# A nanobody against arsenate reductase, swap by swap

Our target was arsenate reductase from Mucorales.

Target sequence: MPKLTVFHNPTCTKSKRSVACLQENRNDTNYDLDVIEYQVNPPSTETLKILSEYLGLTKKDVSTTPWDYLLRPEAQGKAKSFQEAYEIIQANPVLLERPFVIDWDRKLAVLGRPDISLVEKLVAERIELAKQQ

Starting nanobody, numbered sequentially along the chain: EVQLVESGGGLVQPGGSLTLSCAASGSVSGIYDMAWYRQAPGKKRELVAGINLRGIALYMDSVKGRFTISRDNAKNSVYLQMNSLRAEDTAVYYCAAEYELTYDDSVLYWGQGTLVTVSS

Modelled complex:
Amino acid sequence: MPKLTVFHNPTCTKSKRSVACLQENRNDTNYDLDVIEYQVNPPSTETLKILSEYLGLTKKDVSTTPWDYLLRPEAQGKAKSFQEAYEIIQANPVLLERPFVIDWDRKLAVLGRPDISLVEKLVAERIELAKQQ
Amino acid sequence: EVQLVESGGGLVQPGGSLTLSCAASGSVSGIYDMAWYRQAPGKKRELVAGINLRGIALYMDSVKGRFTISRDNAKNSVYLQMNSLRAEDTAVYYCAAEYELTYDDSVLYWGQGTLVTVSS
Repeated sequence: MPKLTVFHNPTCTKSKRSVACLQENRNDTNYDLDVIEYQVNPPSTETLKILSEYLGLTKKDVSTTPWDYLLRPEAQGKAKSFQEAYEIIQANPVLLERPFVIDWDRKLAVLGRPDISLVEKLVAERIELAKQQ
Repeated sequence: EVQLVESGGGLVQPGGSLTLSCAASGSVSGIYDMAWYRQAPGKKRELVAGINLRGIALYMDSVKGRFTISRDNAKNSVYLQMNSLRAEDTAVYYCAAEYELTYDDSVLYWGQGTLVTVSS
């Protein structure tokens, strides 16, 4: 069963919409969903490294500050590397942008901002893939 | 309260280029991310490109390499440079701005749209 993980803030409107989309479309044939309340159970540094890679942030010539994509605006510009961004998040998880959704089997991730369009696309693709299995 | 005004739409031949502009006015200090959406006839409005406060952009796959989003925070404006236009790019293009009300809540403000027609 393919596994999806969503990093969720249960009071954030965008995060709630993404989780609702993921939960409402899940069935016994398409994917397992892991909902992580990241402010209570922060992602490990190892998980944040994977998130960065699956988002495509570690590719060449993406940005001079690609790690800022992981961060809330109040923390953007404060890190000089991915490692410093991970340290900022580890010290204060409220500074992680949300919601991120990881698709482990396809090795990709998306952000459900400014709306949930990318989450909806990911779900539609998973529904279609389940029909082929 | 934010007002968004798009400009730059029009008729263009396949392979051509257009630059869309969108200026925000009103309570602009709360604007977070900005984006371009498009809606073709009979289709759902779809995200084309987004850009955060620090200028980090994302793109739908269908426009990567052809479209470039940029923003000028001093002018509260967002731009879409559209190159190598195709017939399937024909749509009404909407500017959107995400306005943060609180840490947990935001709203999207929308422009009225500008029509782009790609036709020989």

Every verdict on binding came from evaluating a predicted interface, so structures and outcomes alike were computed, not measured.

## The three CDR loops

With our first variant, Y32P+N52Y, predicted engagement of the target waned sharply against the starting design, our initial reference. In CDR1, Tyr32 had rested on the target's Pro73 and hydrogen-bonded to its Glu97, while Asn52 in CDR2 had only grazed the target's Asp68 and Gln76. The variant could not be placed reliably. Proline may have distorted its loop, or tyrosine may have crowded the interface.

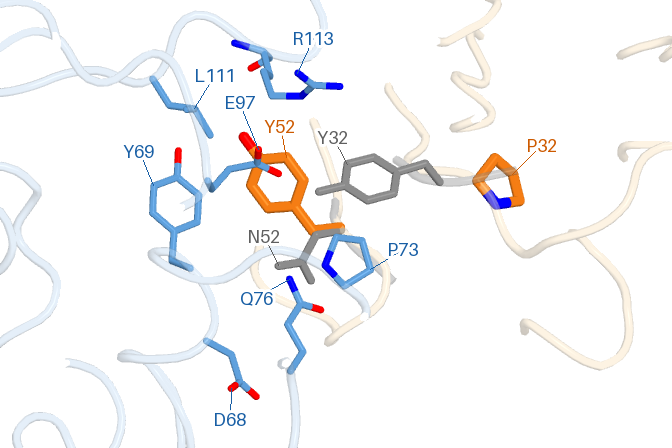
Y32P+N52Y overlaid on the reference pose, with old side chains gray, new ones orange and target residues, including Asp68, Pro73 and Glu97, blue. Dashes in these pictures mark polar contacts in a single prediction; some don't hold up in repeat predictions, and the text doesn't count them.

Introduced into the same reference, Y32R+Y103D was a setback for predicted binding. Tyr103 in CDR3 had lain against the target's Arg72, Val94 and Arg98, and aspartate offered much less surface. With no dependable pose, though, we could not divide the blame between the swaps.

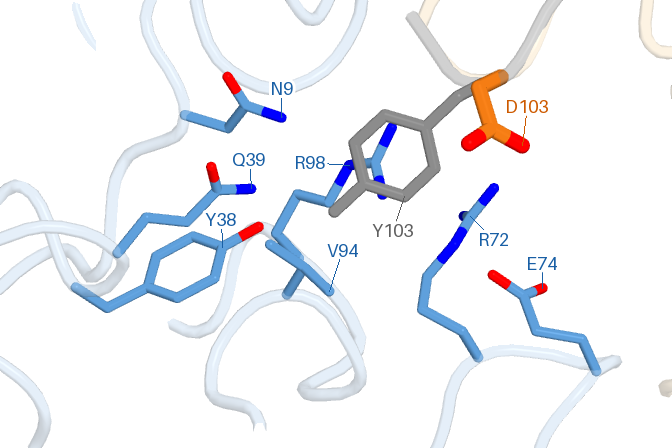
Y103D beside target Arg72, Val94 and Arg98.

Next, N52Y+D104Y: a far worse binder in the prediction. Asp104 in CDR3 had hydrogen-bonded to the target's Asn9 and Thr11. No trustworthy pose emerged. Both variants carrying Tyr52 fared badly, but that swap was never tried alone.

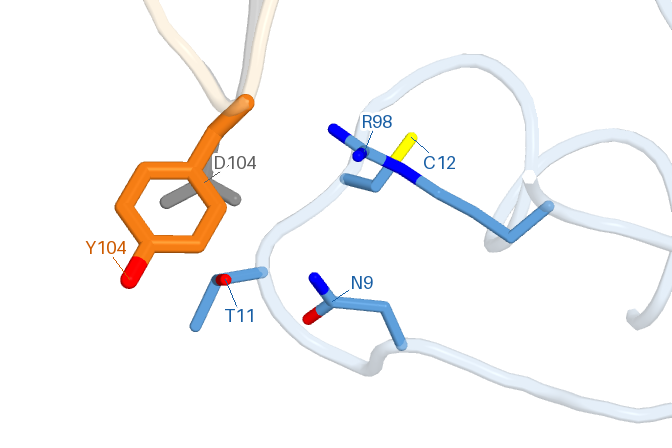
D104Y beside target Asn9, Thr11 and Cys12.

The E98I swap severely compromised predicted affinity. Glu98 in CDR3 had formed a salt bridge with the target's Arg113 and leaned on its Pro114. Isoleucine could not pair with that charge, which may explain why no convincing complex appeared.

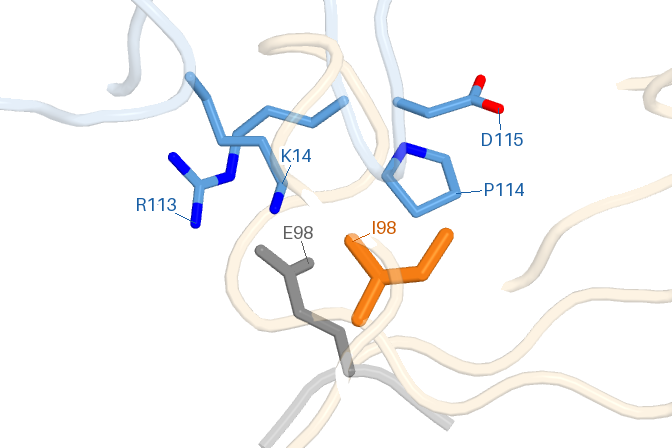
E98I overlaid on the reference pose, near target Lys14, Arg113 and Pro114.

Versus the reference, R54S was predicted to be much the stronger binder. In CDR2, Arg54 had made a salt bridge with the target's Asp68 and touched its Gln76. Serine hydrogen-bonded to both and nestled against that aspartate, so a short polar group apparently fitted better than a long charged one. This variant became the reference.

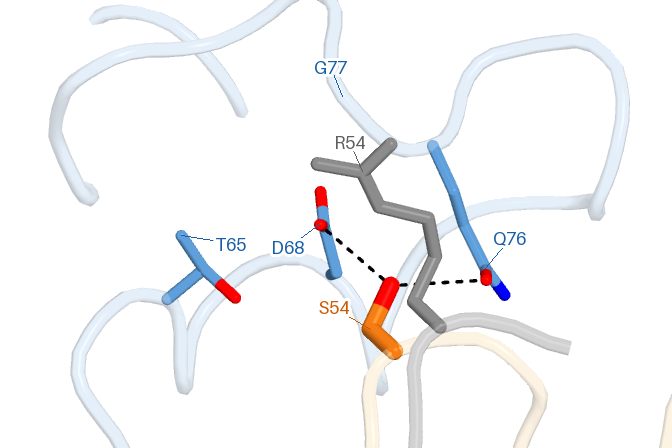
R54S beside target Asp68 and Gln76.

## Around the target's arginines

As for E98D+Y103F, it was modelled to bind about as well as the reference, which we kept. The binder's Asp98 bridged to both Lys14 and Arg113 of the target. Phe103 lost the tyrosine's hydrogen bonds to target Gln39 and the Val94 backbone but preserved the ring's packing, and the binder's Asp104 gained a salt bridge to target Arg98. The hydroxyl looked dispensable, unless the new charge pairs had masked its loss.

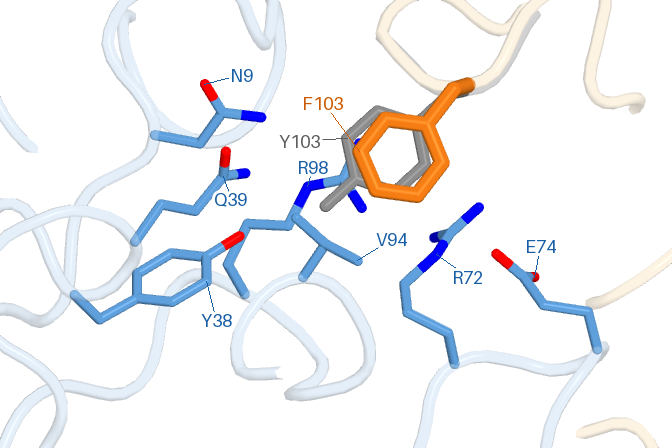
Y103F beside target Gln39, Arg72, Val94 and Arg98.

Predicted engagement of the target by the Y32R variant intensified. In the reference, Tyr32 only lay against the target's Pro73. Arginine kept that contact and added a salt bridge to target Glu97, while framework Leu47 picked up target Leu118. Those gains presumably outweighed repulsion from the target's nearby Arg72 and Arg113. We carried Y32R forward alongside R54S.

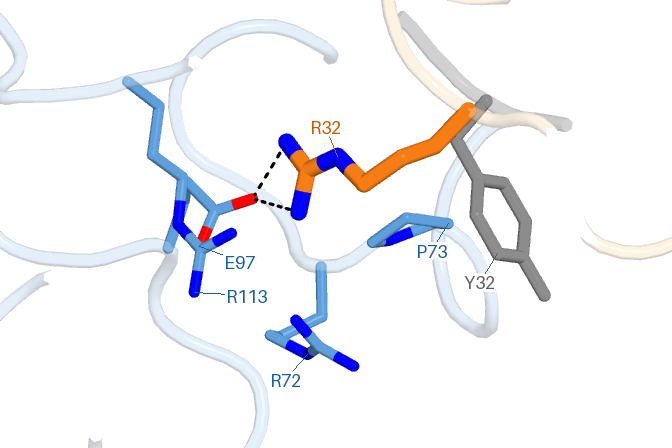
Y32R among target Arg72, Pro73, Glu97 and Arg113.

Introduced into this new reference, E100L was a major setback for computed binding. Glu100 in CDR3 had paired with the target's Arg72, whereas leucine merely touched the neighbouring Pro73. Further along the loop, backbone hydrogen bonds to target Thr13 and Lys14 disappeared, although one to Arg72 formed. The acid probably both balanced charge and helped position the loop.

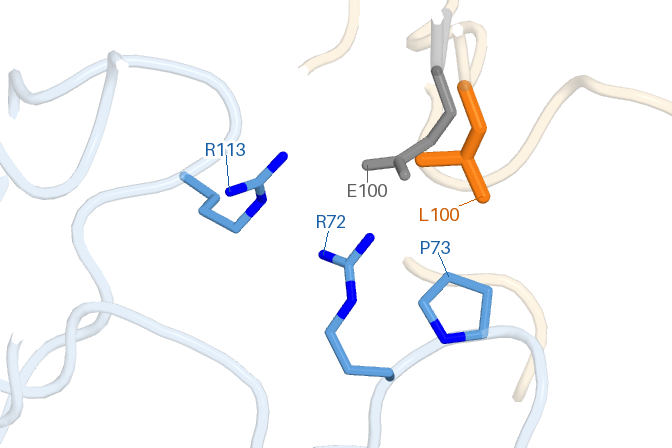
E100L beside target Arg72, Pro73 and Arg113.

Then R32N+S106Y: a much poorer predicted binder, with no reliable pose. Asparagine removed the charge that had paired with target Glu97, and tyrosine put a bulky ring where CDR3's small Ser106 had hydrogen-bonded to target Lys14. Either could have been responsible.

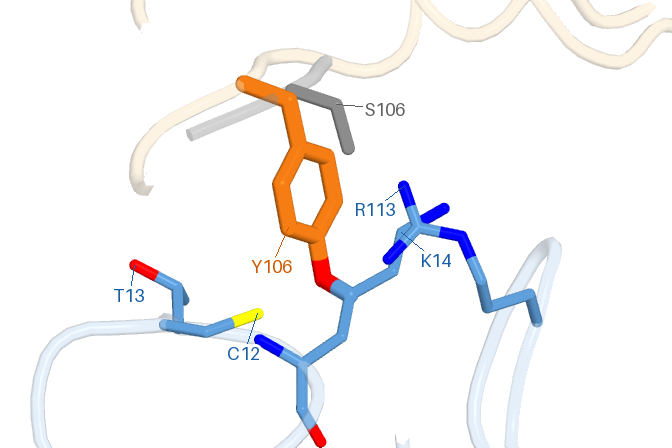
S106Y beside target Thr13, Lys14 and Arg113.

The E98D swap, now alone, left predicted affinity about the same and was not kept. The shorter acid held on to the target's Arg113 and traded contact with its Pro114 for a salt bridge to its Lys14. Meanwhile, the binder's Arg32 lost its bridge to target Glu97 but escaped the nearby arginines. Set beside E98I, this suggested that charge mattered more than length.

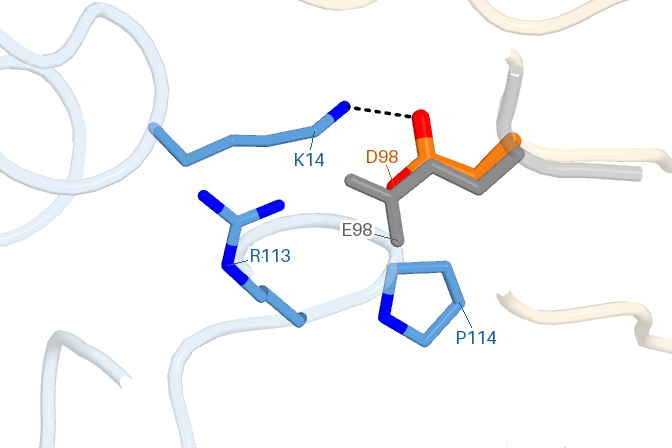
E98D beside target Lys14, Arg113 and Pro114.

Against the reference, Y103D alone was predicted to be far weaker. Aspartate formed salt bridges with the target's Arg72 and Arg98, which might sound ideal. But it gave up the ring's packing against those arginines and Val94, and sat near the target's acidic Glu74. This patch seemed to value a broad ring above an opposite charge.

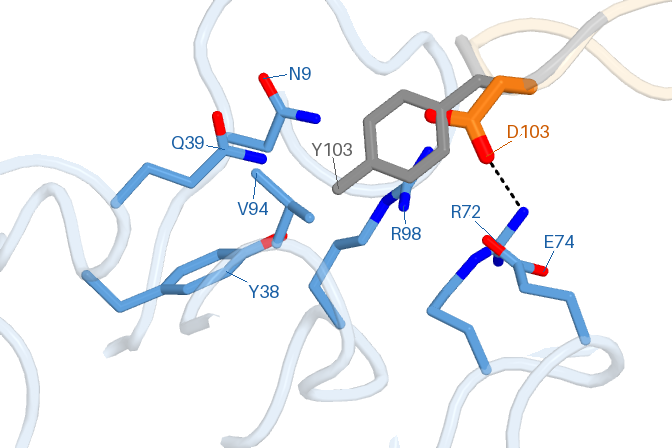
Y103D among target Arg72, Glu74, Val94 and Arg98.

## The CDR2 flank and the CDR3 tip

Turning to I56M, the modelled grip on the target loosened. Ile56 in CDR2 had sat against the target's Pro66 and Tyr69. Methionine kept the tyrosine but left the proline for target Leu57 and Val62. The binder's Ser54 lost a hydrogen bond to target Gln76, though its Ser106 gained one to target Arg113. The longer, more flexible side chain may have unseated CDR2.

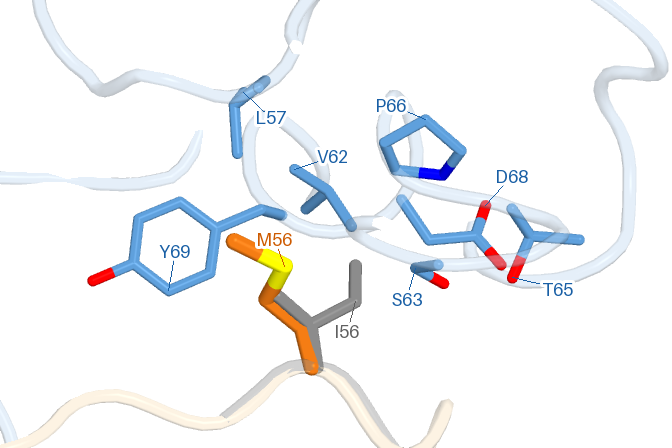
I56M among target Leu57, Val62, Pro66 and Tyr69.

Computed engagement by the L58F+Y103Q variant waned. At CDR2 position 58, phenylalanine touched the target's Leu118, as leucine had. The binder's Gln103 made backbone hydrogen bonds to target Arg72 and Arg98 but lacked the ring's packing. That loss echoed Y103D, although we could not rule out a cost from L58F.

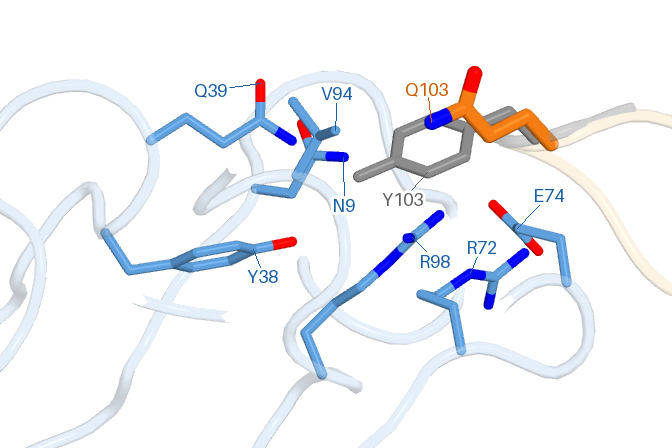
Y103Q beside target Arg72, Val94 and Arg98.

Introduced together, E98R+D104I dealt predicted binding a heavy blow and left the pose uncertain. The first swap reversed the charge facing target Arg113, and the second removed the side chain that had hydrogen-bonded to target Asn9 and Thr11. Repulsion was a plausible cause, but the pair did not isolate it.

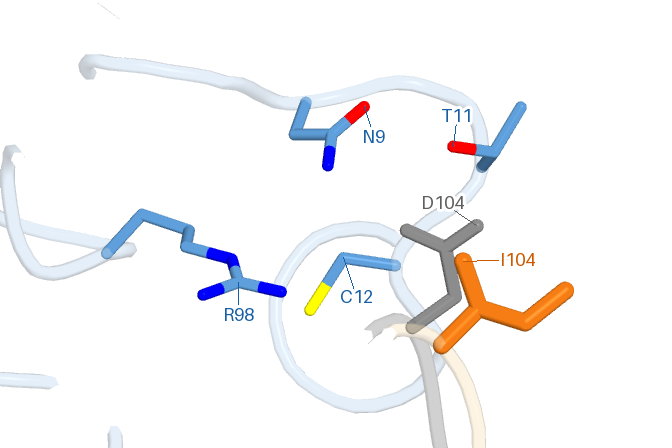
D104I overlaid on the reference pose, near target Asn9, Thr11 and Cys12.

Next, D104F: a worse binder by prediction. Phenylalanine preserved the backbone hydrogen bonds to target Thr13 and still touched Thr11. However, it lost the hydrogen bonds to the target's Asn9 and Thr11 and the contact with its Cys12, while the binder's Tyr103 slipped off target Val94. The ring apparently failed to repay those combined losses.

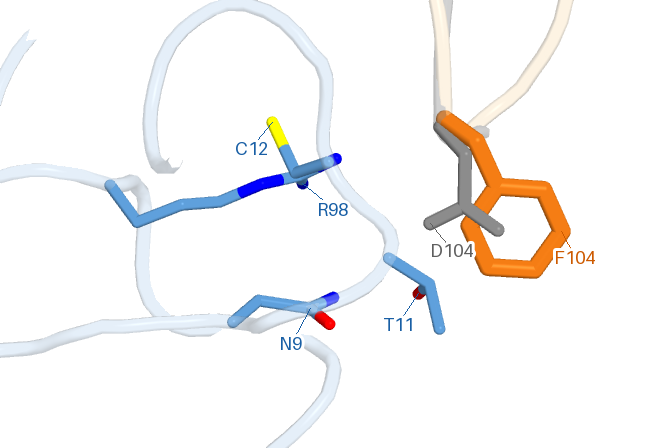
D104F beside target Asn9, Thr11 and Cys12.

The I56V+Y99K swaps boosted predicted affinity, and the pair joined the reference. The compact Val56 kept the target's Pro66 and Tyr69 and added its Ser63. The binder's Ser54 now held target Gln76 through packing and a backbone hydrogen bond, and framework Tyr37 reached target Pro114, though other framework contacts lapsed. Position 99 in CDR3 made no lasting contact as either tyrosine or lysine. The contacts pointed toward valine, but lysine could have helped indirectly.

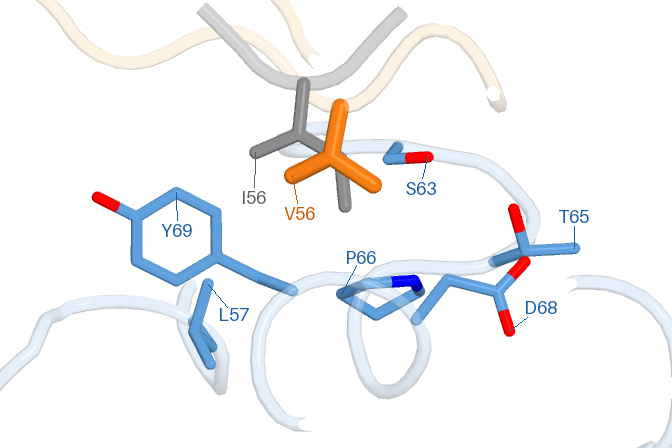
I56V beside target Ser63, Pro66 and Tyr69.

Versus that reference, D104W was expected to bind about equally well, and it was not adopted. Like phenylalanine, tryptophan lost the hydrogen bonds to target Asn9 and Thr11. Yet it stayed against both Thr11 and Cys12, kept its backbone pairing with target Thr13, and left the binder's Tyr103 contacts intact. Broader packing may therefore have stood in for the polar bonds.

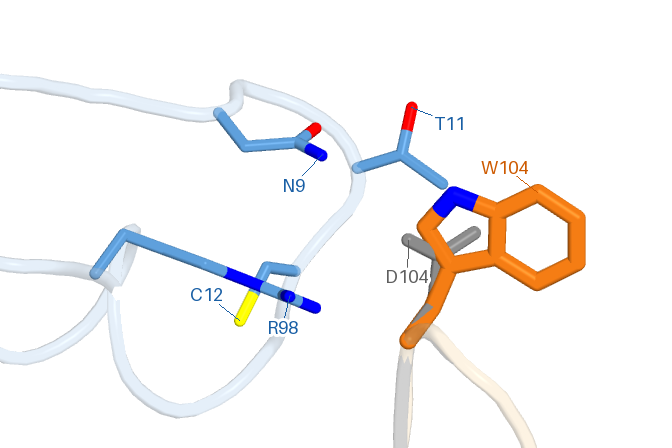
D104W beside target Asn9, Thr11 and Cys12.

## The whole interface

The best design combined Y32R+R54S+I56V+Y99K. Its interface was modelled with confidence, and its predicted binding ranked far above the start.

Final sequence: EVQLVESGGGLVQPGGSLTLSCAASGSVSGIRDMAWYRQAPGKKRELVAGINLSGVALYMDSVKGRFTISRDNAKNSVYLQMNSLRAEDTAVYYCAAEKELTYDDSVLYWGQGTLVTVSS

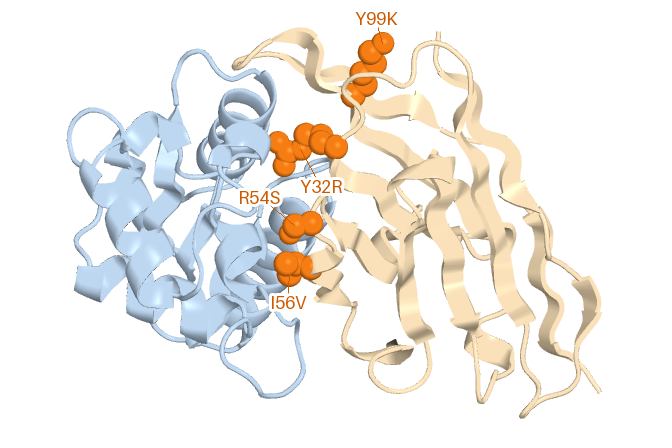
The final complex, with the target pale blue, the binder pale orange and side chains that differ from the start as orange spheres.

So what did this target want? In the binder's CDR3, the predictions favored acids at 98 and 100, facing the target's Arg113 and Arg72, with either glutamate or aspartate serving at 98. They favored an aromatic ring at binder position 103, spread over target Arg72, Val94 and Arg98. At binder position 104, aspartate and tryptophan both suited the target's Thr11 and Cys12, while phenylalanine fell short.

In the binder's other loops, the predictions favored arginine at 32 near target Glu97, a small polar serine at 54 against target Asp68 and Gln76, and a compact branched side chain at 56 on target Pro66 and Tyr69.

They argued against replacing the binder's acids at 98 or 100 with hydrophobic residues, giving up the ring at 103, or putting methionine at 56. Proline at 32 and tyrosine at 52 or 106 remained suspect, having appeared only in paired swaps. Above all, a salt bridge helped predicted binding only where the side chain also seemed to fit.